The binder covered a largely helical surface of a BrnT family toxin from Alphaproteobacteria, where a hydrophobic patch lay beside a cluster of polar and charged side chains. The binder was a nanobody of 117 residues, numbered here sequentially along its chain.

Target sequence: MQIDYDHKKRDSNLEKHGVDFLVAALIFENTTLTKEDTRKDYGEQRFISLGSVDGDVYSVTHTERDGRIRIISAWKGGRKEHDEYQKHIAR

Starting nanobody: QLQLVESGGGLVQAGGSLRLSCTASGSVDLMGWFRQGPGKEREFVASISWESGSTYYVDSVKGRFTISRDNAKNTLYLQMNSLKSEDTAVYYCAALPVRDQPGRLHWGKGTRVTVSS

Here is the predicted structure of the unmutated complex.
């Protein structure tokens, strides 16, 4: 699966959230909990994926188009996200 | 397909320095270093954007490690100074290739760093 990103979005995400997109890309190598992001009309289909990297849970907002994932933003999950992800993989 | 070859690992005394290299066989977009210590999960260390040169470091290595690149040699570097025993790990190079290749994350085989006290 091809992963892509915008360089300005990477720099902004690093400043805002302290998470590099290289780390965010790693969540897609394992099981993810993915939901469509319907918080607003983005003019395109967006998703939020929860996944684990090195014992920490991350949230990644992305699009998917033509077999490509474009990472838009990423942040480290808190207790709620960690519990939600653990419940998902425990099944 | 993209290949990543790490080198420069070895045995070094605490407080010492070591420089790791990773040569990529093809065009890359974002590269970085991860490490896995004995009995531990792999952790992120540092990353650099190939185009912009923008860097990012995990807090535990800030001020001690420097990530850099040499575009002409297609090589990523990690200069590690003031090494501590907790830096002992296998260090892995990772890269996202440019958009004209299969887009999954690629890994090197790793290079071992041992910091003795």
């Amino acid at each position: 699966m091809q992963i892509d990103y915008d360089h300005k979005k990477r720099d902004s995400n690093l400043e805002k959230h302290g998470v590099d997109f290289l780390v965010a890309a790693l969540i897609f190598e394992n099981t993810t909990l993915t939901k469509e992001d319907t918080r607003k009309d983005y003019g395109e289909q967006r998703f939020i994926s929860l996944g684990s990297v090195d014992g920490d849970v991350y949230s990644v907002t992305h699009t998917e188009r033509d077999g490509r994932i474009r990472i838009i933003s990423a942040w480290k999950g808190g207790r709620k996200e960690h519990d939600e992800y653990q419940k998902h993989i425990a099944r | 397909q993209l290949q990543l070859v790490e080198s420069g690992g070895g045995l070094v005394q605490a407080g010492g320095s070591l420089r790791l290299s990773c040569t990529a066989s093809g065009s890359v977009d974002l590269m970085g270093w991860f490490r896995q210590g004995p009995g531990k999960e792999r952790e992120f260390v540092a990353s650099i954007s190939w185009e912009s040169g923008s860097t990012y470091y995990v807090d535990s290595v800030k001020g001690r490690f420097t990530i850099s690149r040499d575009n002409a040699k297609n090589t990523l570097y990690l200069q590690m100074n003031s090494l501590k025993s907790e830096d002992t790990a296998v260090y892995y190079c990772a890269a996202l290739p440019v958009r004209d290749q299969p887009g999954r994350l690629h890994w090197g085989k790793g290079t071992r760093v041992t910091v003795s006290s």

In the starting complex, binder L30, F34, L96, L105 and W107 covered the patch around target L22 and L26. Binder D29 hydrogen-bonded to target Y5 and H7, and binder S47 to target R10 and D20. All structures and binding effects described here were computed, not measured. Each mutant carried one change in the nanobody and was compared with the parent sequence, meaning the best design up to that point.

One would expect the S47->K mutant to bind the target far more weakly than the parent sequence. Serine had bonded to both target R10 and D20, whereas with lysine no reliable complex could be modelled. A long, positive side chain was probably hard to accommodate beside the arginine.

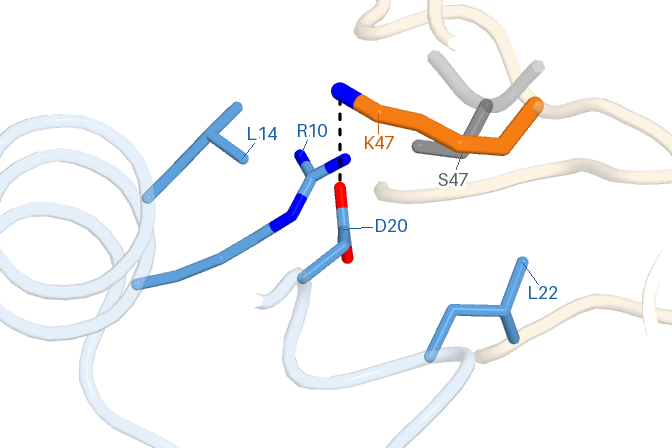
S47->K, with the old side chain in gray, the new one in orange, and target R10, L14, D20 and L22 in blue. Only one of the repeated predictions is pictured each time, with dashes for its possible hydrogen bonds; the text follows the consensus of the predictions, so the two can differ.

In the S54->L mutant, predicted recognition of the target was about the same. Serine's hydrogen bond to target D11 and its backbone bond to target R10 gave way to packing against target D11 and L14. The new packing may have repaid the lost bonds, and the change was not kept.

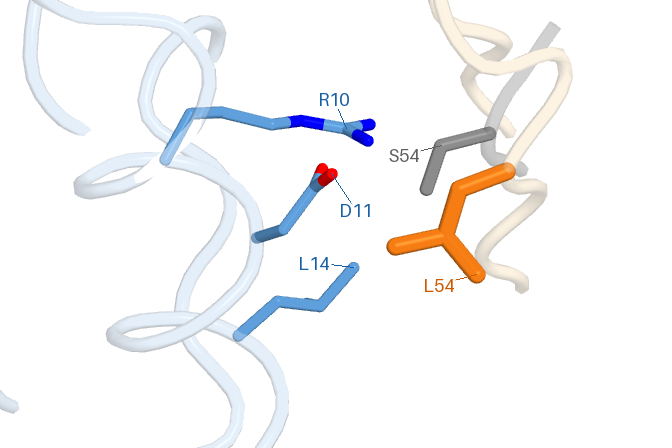
S54->L beside target R10, D11 and L14.

The predicted effect of R104->G on affinity was beneficial. Arginine had only grazed target M1 and Q2. Glycine made a backbone-to-backbone hydrogen bond with target M1, while the one between binder G103 and target I3 disappeared. Its flexibility may have let the loop settle better against the start of the target chain. This mutant became the parent sequence.

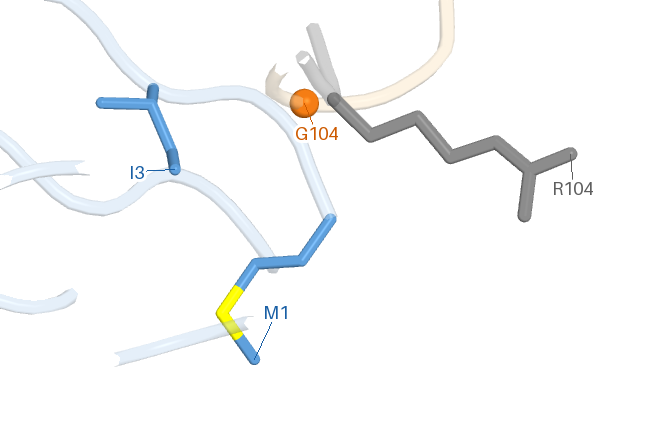
R104->G with target M1 and I3.

S49->Q was flagged as probably binding far more tightly than the parent sequence. Serine had scarcely reached target Y5 and R10, but glutamine hydrogen-bonded to target Y5 and H7 and packed against both. The longer side chain apparently spanned a gap, bringing its amide to two rings with polar groups. The change was carried forward.

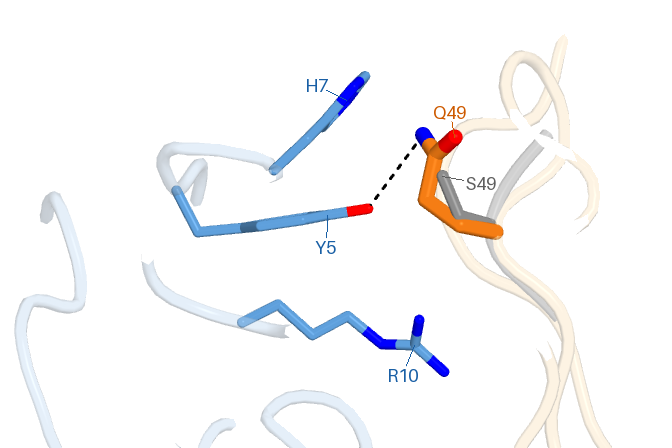
S49->Q with target Y5, H7 and R10.

The L30->H mutant would be expected to bind much more weakly than the parent sequence. Leucine had nestled among target Y5, R10, F21 and L22. Histidine added hydrogen bonds to target Y5, R10 and D20 but lost target F21, and packing by binder D29, F34 and R42 also suffered. Polar bonds seemed a poor substitute for a hydrophobic fit here.

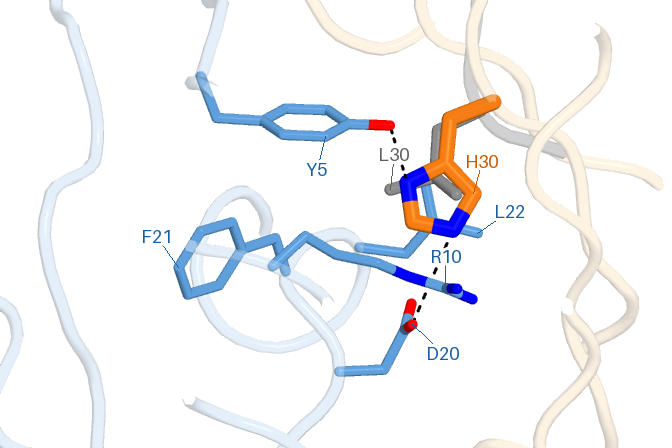
L30->H among target Y5, R10, D20, F21 and L22.

In the S54->K mutant, recognition of the target was predicted to be poorer. Lysine formed a salt bridge with target D11, but serine's hydrogen bonds were gone, as was the bond from binder Q49 to target Y5. Since leucine had been tolerated in an earlier parent, the cost may have come from placing a positive charge near target R10 or from disturbing the glutamine.

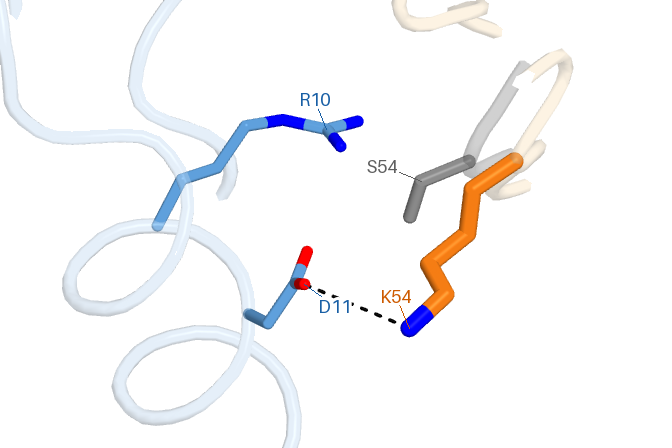
S54->K beside target R10 and D11.

The computed effect of L96->T on affinity was strongly detrimental. Leucine had rested against target I3 and A25, while threonine only brushed target L22. The shorter, more polar side chain probably left that hydrophobic surface poorly covered.

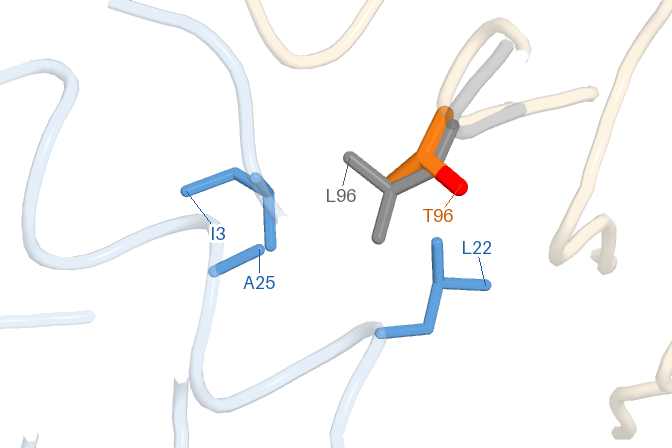
L96->T with target I3, L22 and A25.

Modelling flagged L96->S as a far looser binder than the parent sequence. Serine retained just a trace of leucine's contact with target I3 and none with target A25, and binder F44 came away from target D20. As with threonine, the result suggested a need for nonpolar bulk.

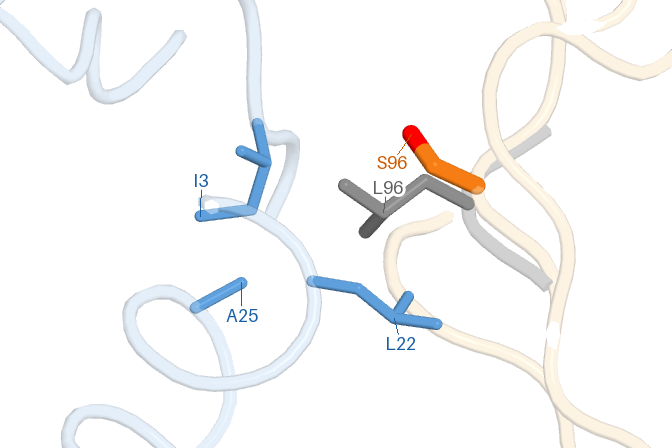
L96->S with target I3, L22 and A25.

One would expect the L30->I mutant to bind far more weakly than the parent sequence. Isoleucine still met target Y5, R10 and L22 but missed target F21, and several contacts elsewhere shifted. Because the two side chains are isomers, shape was the likely cause: isoleucine branches closer to the backbone.

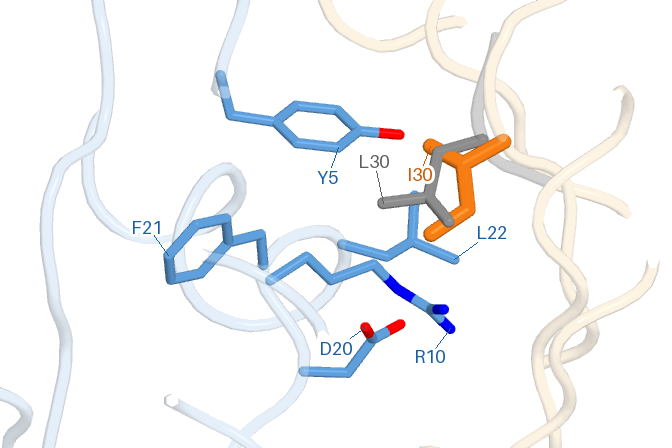
L30->I among target Y5, R10, D20, F21 and L22.

In the L30->T mutant, modelled recognition was much poorer. Threonine hydrogen-bonded to target Y5 but kept leucine's packing only at target L22, and the salt bridge from binder R42 to target D54 was lost. Threonine was probably too short to fill the site.

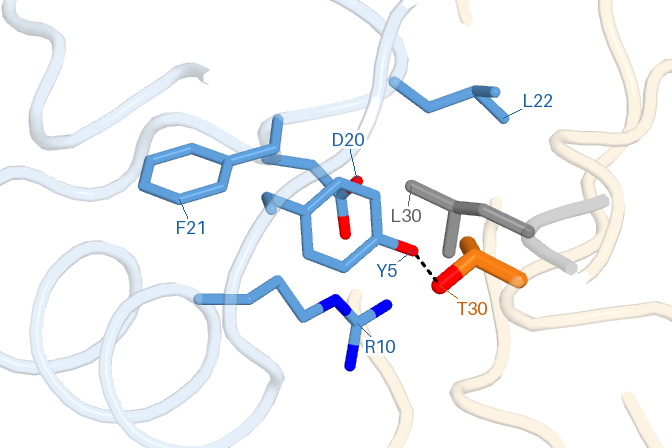
L30->T among target Y5, R10, D20, F21 and L22.

For E51->Q, no appreciable effect on affinity was expected. Glutamate and glutamine each made only glancing contact with target H7, so the charge appeared to matter little. The parent sequence was retained.

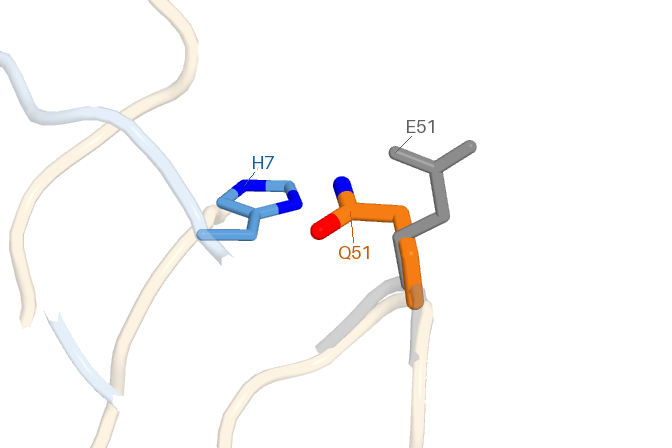
E51->Q near target H7.

S47->D was flagged as probably indistinguishable from the parent sequence in predicted binding. Aspartate replaced serine's hydrogen bonds with a salt bridge to target R10 and packed against target L22. However, it sat near the like charge of target D20, and binder Q49 lost its bonds to target Y5 and H7. Gains and losses may have cancelled, and serine stayed.

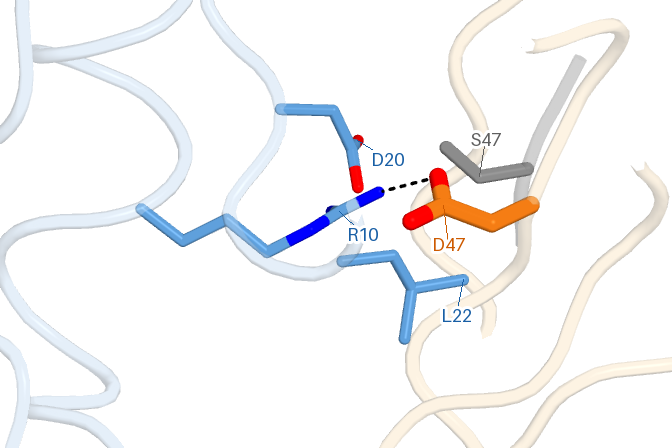
S47->D with target R10, D20 and L22.

The D29->R mutant would be expected to bind far more weakly than the parent sequence. Aspartate had hydrogen-bonded to target Y5 and H7 and lain against the tyrosine, whereas the mutant could not be placed on the target with confidence. A long, positive hydrogen-bond donor presumably could not stand in for a short, negative acceptor.

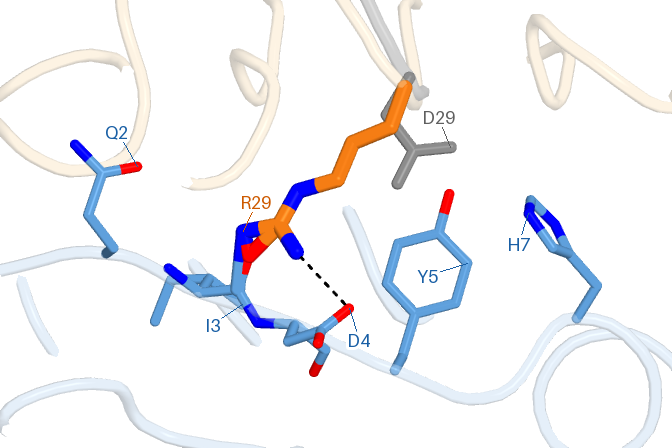
D29->R with target Q2, I3, D4, Y5 and H7.

In the L30->V mutant, predicted recognition was much poorer. No dependable binding arrangement emerged, so valine's contacts could not be read. Like isoleucine and threonine it branches near the backbone, and it probably lacked leucine's reach toward target F21.

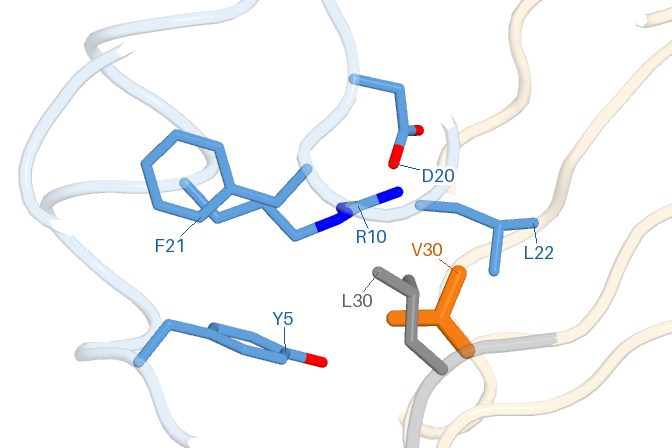
L30->V with target Y5, R10, D20, F21 and L22.

The predicted effect of G32->K on affinity was severely detrimental. Glycine had lain just within reach of target L22, and the mutant gave no trustworthy model of the complex. There was probably no room for a long, charged side chain against the hydrophobic patch.

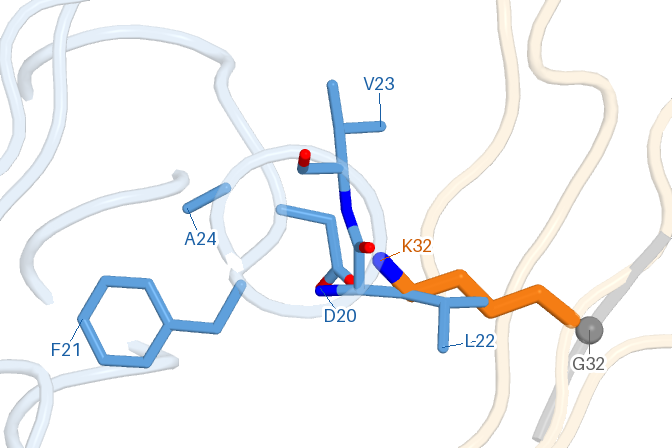
G32->K laid onto the pose of the parent sequence, with target D20, F21, L22, V23 and A24.

Modelling flagged L105->Y as probably tighter in binding than the parent sequence. Tyrosine preserved leucine's packing against target L22 and L26, extended it to target A25, and hydrogen-bonded to the backbone of target L22. A broad ring with a polar tip apparently suited this helix well enough to outweigh losses elsewhere, including the bonds from binder G104 to target M1 and from binder W107 to target E29. The change joined the parent sequence.

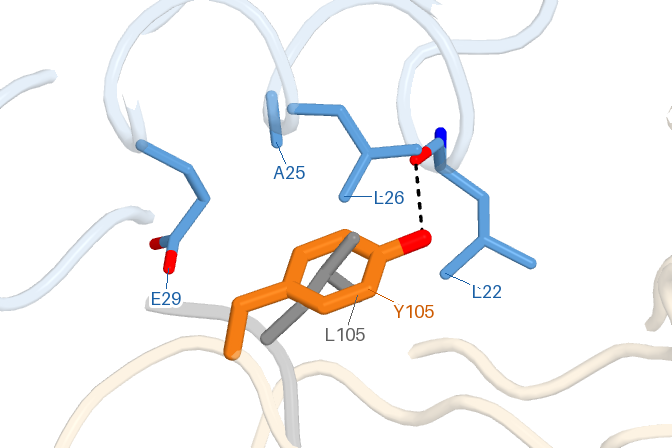
L105->Y with target L22, A25, L26 and E29.

One would expect the I48->L mutant to bind about as tightly as the parent sequence. Either side chain only skimmed target R10, and losing the backbone bond from binder S54 to that arginine carried no evident cost. Isoleucine was retained.

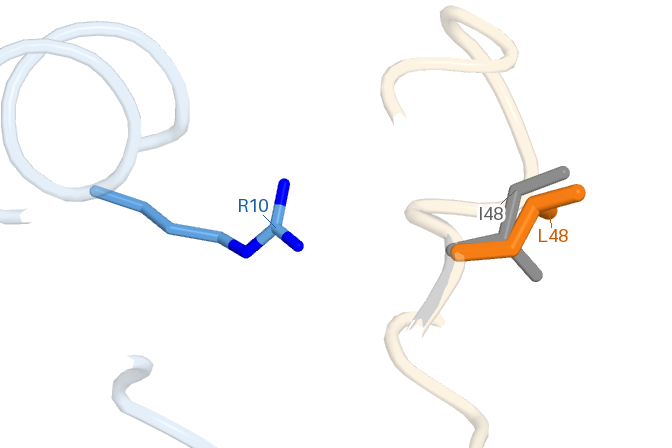
I48->L near target R10.

In the S47->N mutant, recognition was predicted to be far poorer. Asparagine kept the hydrogen bonds to target R10 and D20 and added packing against target L22, while binder Y56 lost its packing against target G18. These contacts did not explain so large a drop. Extra bulk may have been costly here, with only aspartate earning it back through its salt bridge.

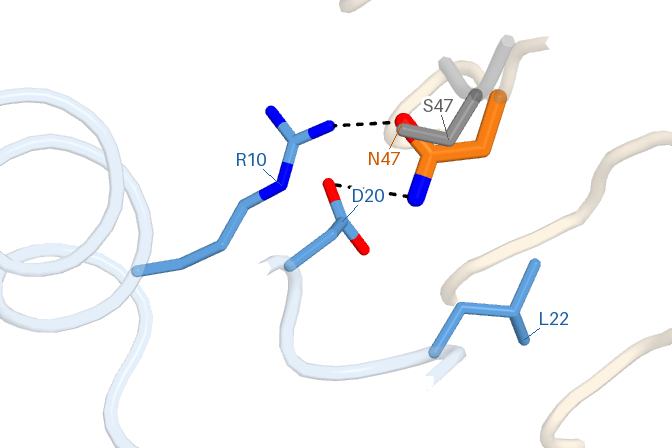
S47->N with target R10, D20 and L22.

The best design overall combined R104->G, S49->Q and L105->Y. Its interface was modelled with confidence, and it was predicted to bind far better than the starting nanobody.

Final nanobody: QLQLVESGGGLVQAGGSLRLSCTASGSVDLMGWFRQGPGKEREFVASIQWESGSTYYVDSVKGRFTISRDNAKNTLYLQMNSLKSEDTAVYYCAALPVRDQPGGYHWGKGTRVTVSS

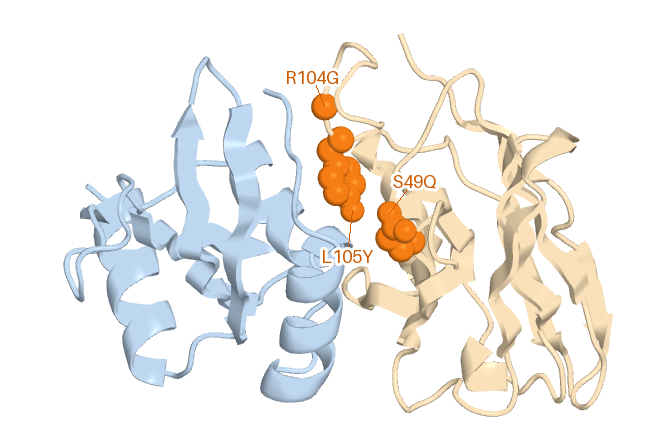
The whole final complex, with the target in pale blue, the binder in pale orange, and the side chains that differ from the start as orange spheres.

Against this target, the predictions favored a closely fitted hydrophobic core: leucine at binder position 30 reaching target F21, leucine at 96 over target I3 and A25, and tyrosine at 105 across target L22, A25 and L26. Around it they favored polar side chains of suitable length, with binder D29 and Q49 facing target Y5 and H7, and a small serine at 47 bonding to target R10 and D20, where aspartate was also tolerated. Glycine was preferred to arginine at binder position 104, while positions 48 and 51 accepted conservative changes. The binder changes to avoid were polar or beta-branched residues at 30, small polar residues at 96, asparagine at 47, and long, positive side chains at 29, 32, 47 and 54.